Designing a minibinder against a Succinivibrio nuclease domain protein

The target is a PD-(D/E)XK nuclease domain-containing protein from Succinivibrio.

Target sequence: MMQLRLQLSSSFDNKTACILELKKTENLEDCYDAAQAATKQIIQKNYAAKFISRRYKKVYGIGIGFAQKSCEIVSLGNLVEDSVNK

Starting binder: MLSLLELIKLVAETSPKGTARIIILKSKKGKIKVKIYPDDSEEPIEKYVSNPDKVPPDLQEAFNEILN

This is the structural model for those sequences.
């Protein structure tokens, strides 16, 4: 049996938000770890909660660790649909 | 007129903790609104992105979802 997760049309409210958490580091080798820490902060501080309560359908969480001109980006994906499994 | 990279650099260099939260929303007019919260600030700096094509590739999927 296929799963019935029906988002059938784009006629729904297109409320979409992207939450970025940025963390500066002094060393280029730490950017990935900083990006991961940023994503954990998005979850820990529950930044998506107010968008979910305002009926946003898509809330993306993205952590960015950067140094000088370089950055690393870690995406949590859509925070609205993945919270139930973990 | 700030690109996303210029926003990252500006906020991180002016924030004592080196952190910032940025909220990106699509307005109903199709423009992208950017709210920047340096460190633990409760007052955002609000900007509009005039050229979304300058988005880094890793953010491109998220911005494409916001635009569509």
């Amino acid at each position: 049996m296929m799963q019935l997760r029906l988002q059938l049309s784009s006629s729904f409210d297109n409320k979409t938000a992207c939450i970025l958490e940025l963390k500066k580091t002094e060393n280029l080798e730490d950017c990935y770890d900083a990006a991961q820490a940023a994503t954990k902060q998005i979850i820990q501080k529950n930044y998506a909660a107010k968008f979910i309560s305002r009926r946003y359908k898509k809330v993306y969480g993205i952590g960015i660790g950067f140094a000088q001109k370089s950055c690393e980006i870690v995406s949590l994906g859509n925070l609205v649909e993945d919270s139930v499994n973990k | 007129m700030l690109s996303l990279l210029e926003l990252i650099k500006l906020v991180a260099e002016t924030s004592p903790k080196g952190t910032a939260r940025i909220i990106i929303l699509k307005s109903k007019k199709g423009k992208i609104k950017v709210k920047i919260y340096p460190d633990d600030s409760e007052e955002p700096i609000e900007k509009y992105v005039s050229n979304p094509d300058k988005v880094p590739p890793d953010l491109q999927e998220a911005f494409n979802e916001i635009l569509n």

All structures and binding outcomes here are computed predictions rather than measurements.

The first mutant changes D to E at binder position 58, in the second helix. I'd call it a predicted winner for binding. Both side chains rest against the target's I73, but elsewhere the binder's E61 gains packing and a hydrogen bond with target Y60, and its E65 reaches target T16. The extra methylene may help the helix settle against the target. E58 is carried forward.

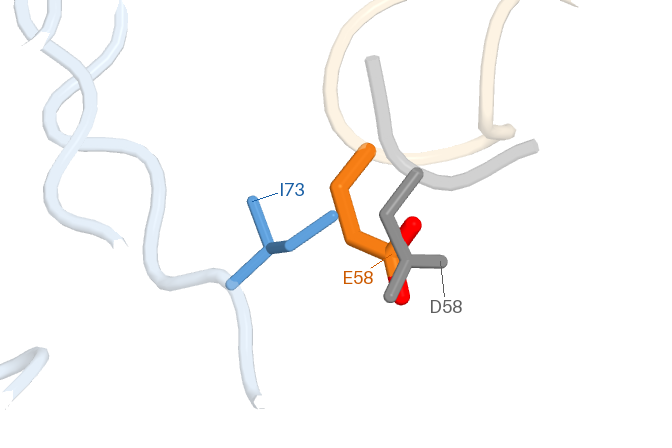
D to E at position 58 beside target I73, with the old side chain in gray, the new one in orange and target residues in blue. Only one of the repeated predictions is pictured each time, with dashes for its possible hydrogen bonds; the text follows the consensus of the predictions, so the two can differ.

Assuming the binder acquires E to R at position 65, along the same helix, the complex is predicted to be less stable. The glutamate lies against target T16, K58 and Y60 and forms a salt bridge with K58. Arginine only grazes target I73, and the binder moves to a different pose. A positive charge is probably unwelcome beside that lysine.

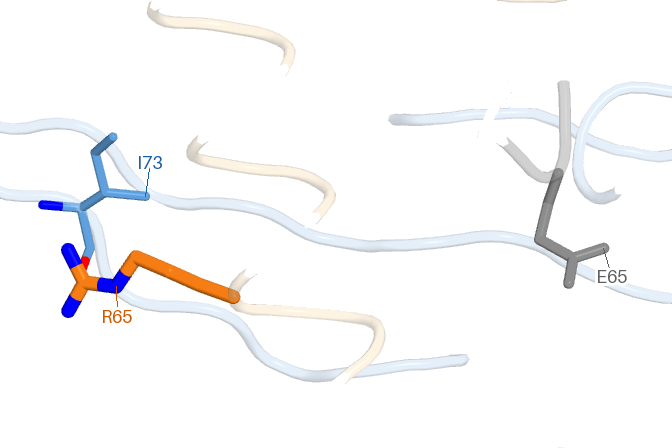
E to R at position 65 with target I73, the old binder overlaid on the new pose.

Introduce I to V at position 24 together with E to L at position 65, and what you get is a steep decline in predicted binding. The binder's I24, in its first strand, makes a backbone hydrogen bond with target C18 and packs against target L20. Valine offers less bulk, and leucine cannot form the salt bridge at 65. No reliable pose emerges, so either substitution or both could be responsible.

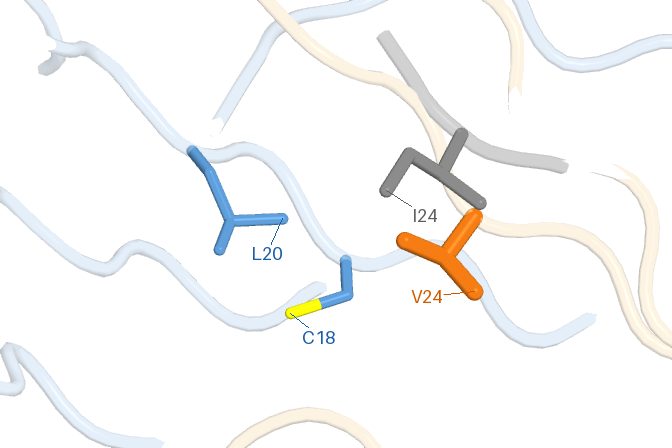
I to V at position 24, with target C18 and L20.

My guess from the prediction is that L to I at position 59 weakens binding. This leucine in the second helix packs against target I62, whereas isoleucine finds no lasting contact. The pose changes, and binder E61 and A62 both lose target Y60. The two side chains are equally large, so shape is the likely issue: isoleucine branches closer to the backbone.

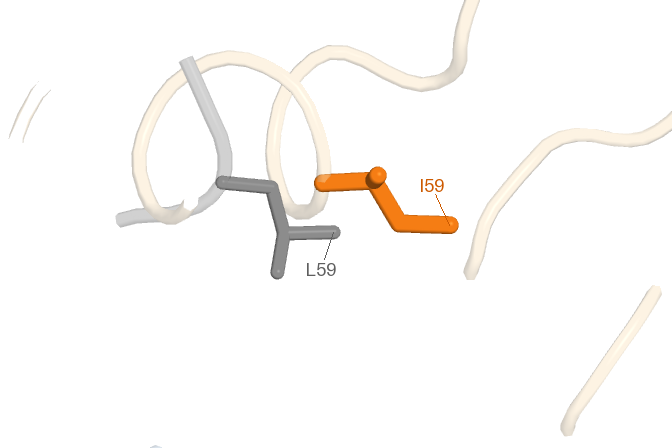
L to I at position 59, the old binder overlaid on the new pose.

The mutant with I to W at position 24 and E to D at position 58 may well bind far less tightly than the running best, going by the model. It has no dependable pose. Tryptophan may be too bulky for the spot against target L20, but the second substitution also undoes the earlier gain beside target I73, and their effects cannot be separated.

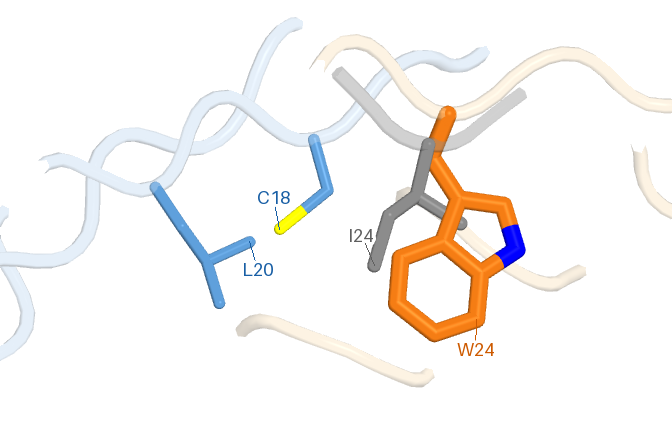
I to W at position 24 with target C18 and L20, the mutant overlaid on the earlier pose.

I'd call E to S at position 58 a predicted loser for binding. Serine does not hold the contact with target I73, and as the binder shifts, its L59 leaves target I62 and its E61 leaves target Y60. With glutamate favored over both aspartate and serine, reach seems to matter here.

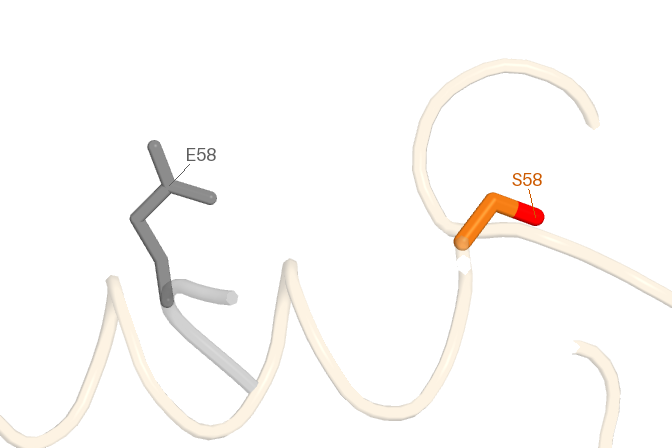
E to S at position 58, the old binder overlaid on the new pose.

Assuming the binder acquires K to Q at position 26 and D to E at position 53, both in loops, the modelled complex is much less stable. Originally K26 just brushes target T16 and D53 has no regular partner. In the altered pose, Q26 lies against target F12 and several binder residues meet target L6, while the second helix loses contacts with target I73, I62 and Y60. The old contacts do not explain why such modest substitutions move so much.

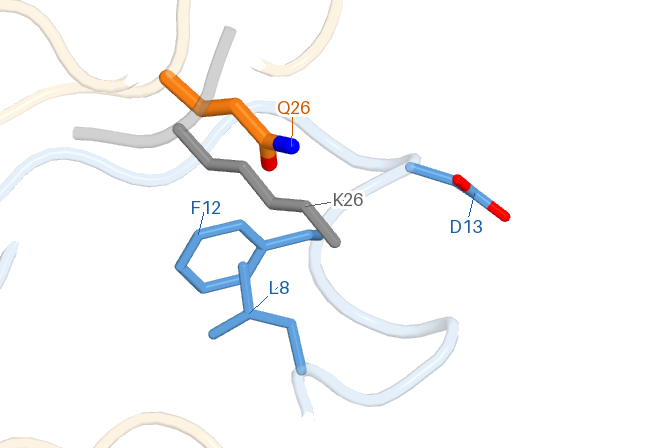
K to Q at position 26, with target L8, F12 and D13.

Introduce L to V at position 59 and what you get is a decline in predicted binding. Valine packs against target L20 instead of I62, the binder repositions, and its E61 and A62 again lose target Y60. New contacts with target L6, L8 and F12 do not make up for it. Like isoleucine, valine branches at the beta carbon, which may suit this helix less well than leucine's shape.

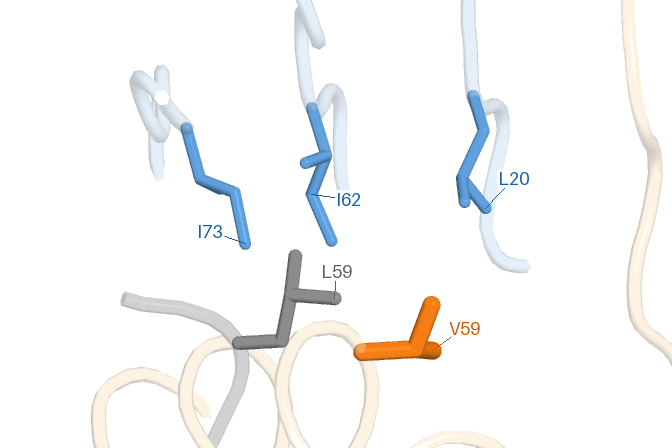
L to V at position 59, with target L20, I62 and I73.

My guess, on the computed result, is that T to S at position 19 weakens binding. Threonine, in the first strand, packs against target K23, while serine only skims target E21, L22 and K23. Binder E61 also loses target Y60. The missing methyl group probably supplied useful packing, and threonine generally suits strands better.

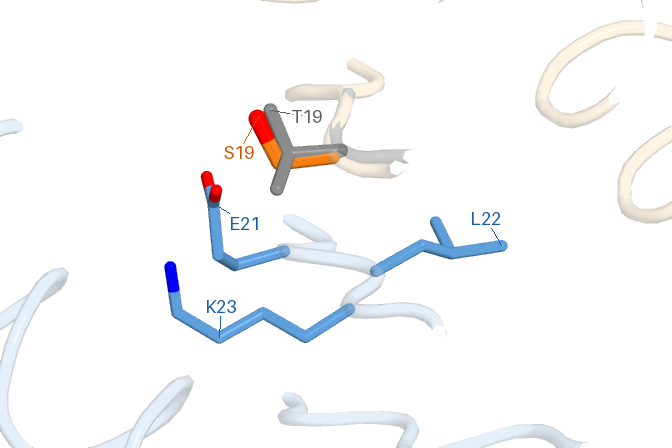
T to S at position 19, with target E21, L22 and K23.

Taken alone, A to Y at position 62 is predicted to bind much less tightly than the running best. The alanine, in the second helix, sits against target C18 and Y60. Tyrosine reaches target I62, I73 and S75 instead, while binder L59 loses target I62 and binder E61 loses target Y60. The ring seems to crowd out its neighbors at a spot that suits a small side chain.

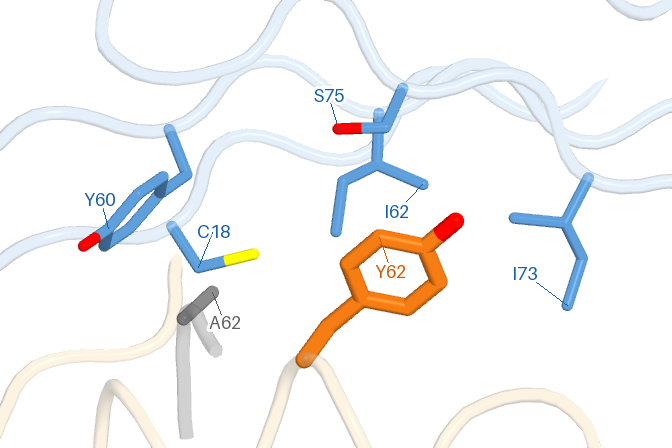
A to Y at position 62, with target C18, Y60, I62, I73 and S75.

I'd call E to D at position 65 a predicted winner for binding. Aspartate keeps the packing against target T16, K58 and Y60 and the salt bridge with K58, and adds a hydrogen bond to Y60. The shorter side chain apparently places its carboxylate where it can serve both partners. D65 joins E58 in the running best.

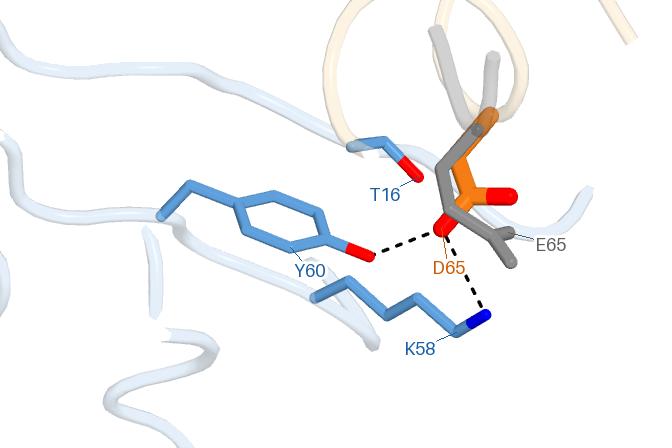
E to D at position 65, with target T16, K58 and Y60.

Assuming the binder acquires A to I at position 12 and K to P at position 26, the complex is predicted to be more stable. In the first helix, alanine hardly reaches target F66, whereas isoleucine packs against target L22, K23, K24 and F66. Binder I8 and A20 also gain target L22, although L4, I8 and V11 each give up a contact. Proline, like the lysine before it, only brushes target T16. Fuller hydrophobic packing is a plausible explanation, but proline could help by stiffening the loop, and neither is tested alone. Both are carried forward.

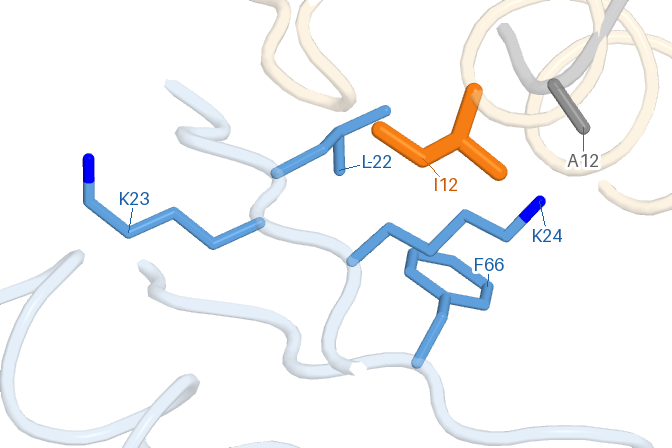
A to I at position 12, with target L22, K23, K24 and F66.

Introduce I to V at position 22 along with P to F at position 26, and what you get is a sharp drop in predicted binding. In the first strand, valine keeps the backbone hydrogen bond to target L20 and the packing against target L22, but no longer packs against L20. Phenylalanine gains a backbone hydrogen bond to target T16 and packs against T16 and C18, while binder I8, A20 and P56 lose contacts. Thinner packing at 22 or a rearranged loop could each be the cause.

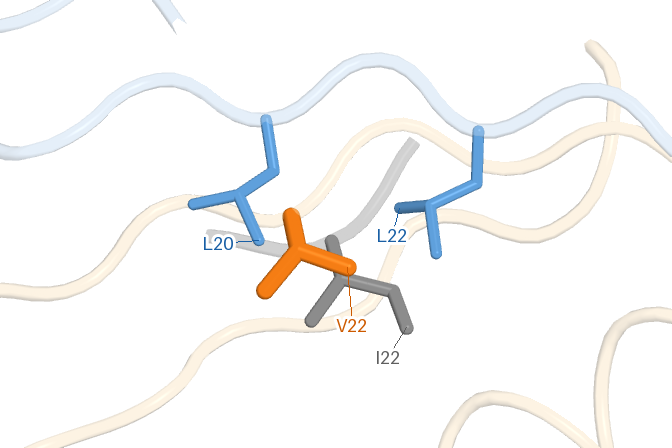
I to V at position 22, with target L20 and L22.

My guess from the model is that R to V at position 21, combined with I to M at position 24, weakens binding. Both strand positions keep their partners: target Y47 for the first, target C18 and L20 for the second. The first helix changes, however, with I8 losing target L22 and I12 losing target L22 and K24. That may account for the decline, though it cannot be traced to either substitution.

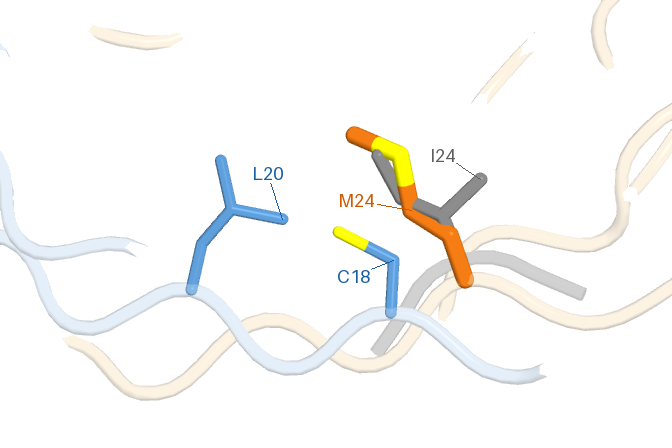
I to M at position 24, with target C18 and L20.

Taken alone, D to K at position 65 is expected to bind far less tightly than the running best. The salt bridge to target K58 and the hydrogen bond to target Y60 disappear, leaving lysine just grazing target S75. The binder shifts, and its P56 and E58 come off target I73. As with arginine, a positive charge facing the target's lysine is the likely problem.

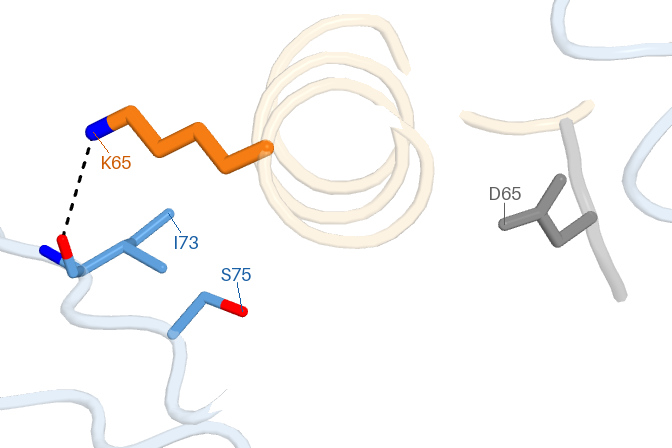
D to K at position 65 with target I73 and S75, the old binder overlaid on the new pose.

I'd call R to H at position 21 a predicted loser for binding. Histidine still packs against target Y47 and even adds a hydrogen bond to target E21, while binder D65 loses its packing against target K58. The local contacts do not explain the result, although both mutants that replace this long, charged side chain fare worse.

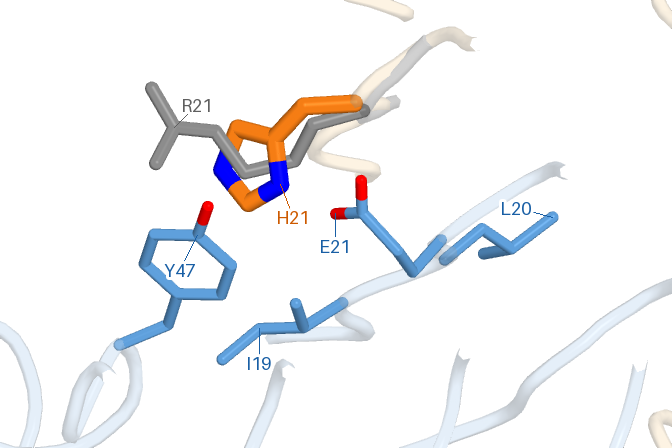
R to H at position 21, with target I19, L20, E21 and Y47.

Assuming the binder acquires P to H at position 56, in the loop before the second helix, the predicted complex is less stable. Both residues pack against target I73, so the contacts offer no explanation. Proline's rigidity may help position the helix.

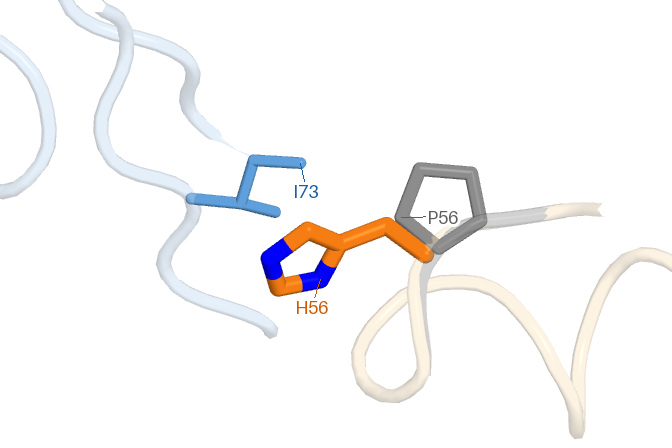
P to H at position 56, with target I73.

Introduce L to Y at position 25 and what you get is a large decline in predicted binding. Leucine, in the first strand, packs against target A17 and Y56. Tyrosine keeps only A17, and binder A20 loses target L22. The larger, stiffer ring probably cannot fit the space that leucine occupies.

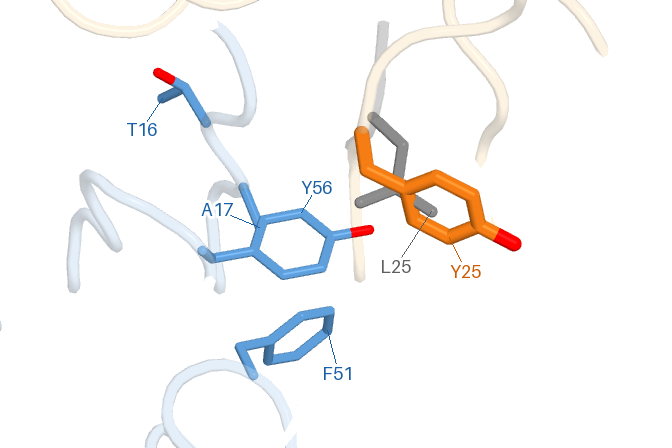
L to Y at position 25, with target T16, A17, F51 and Y56.

The best design overall carries A to I at position 12, K to P at 26, D to E at 58 and E to D at 65. It is predicted to bind far better than the starting binder, and its interface is modelled with confidence.

Final binder: MLSLLELIKLVIETSPKGTARIIILPSKKGKIKVKIYPDDSEEPIEKYVSNPDKVPPELQEAFNDILN

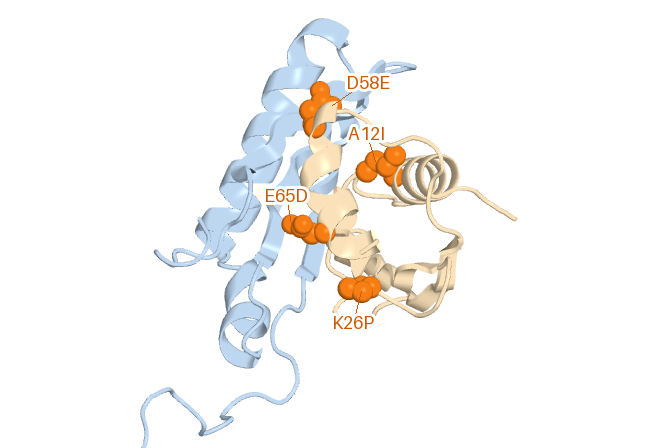
The final complex, with the target in pale blue, the binder in pale orange and the side chains that differ from the start as orange spheres.

The predictions favor a binder that pairs a strand with the target's own, using backbone hydrogen bonds from binder G18, A20, I22 and I24 to target K24, L22, L20 and C18. Along that strand, they favor threonine at 19, arginine at 21 against target Y47, and aliphatic side chains from 22 to 25: I22 and I24 on target L20, I23 on target I19 and F51, and L25 on target A17 and Y56. The evidence for I22 and I24 comes only from double mutants. In the first helix, isoleucines at 8 and 12 cover target L22 and F66, with I12 favored as a pair with P26.

In and just before the second helix, the predictions favor P56 and a long glutamate at 58 against target I73, leucine at 59 against target I62, a small residue at 62, and a short acid at 65 to engage target K58 and Y60. They disfavor positive charge at 65, beta branching at 59, shorter side chains at 19 and 58, and tyrosine at 25 or 62. New contacts tend not to pay off when they come at the expense of this arrangement.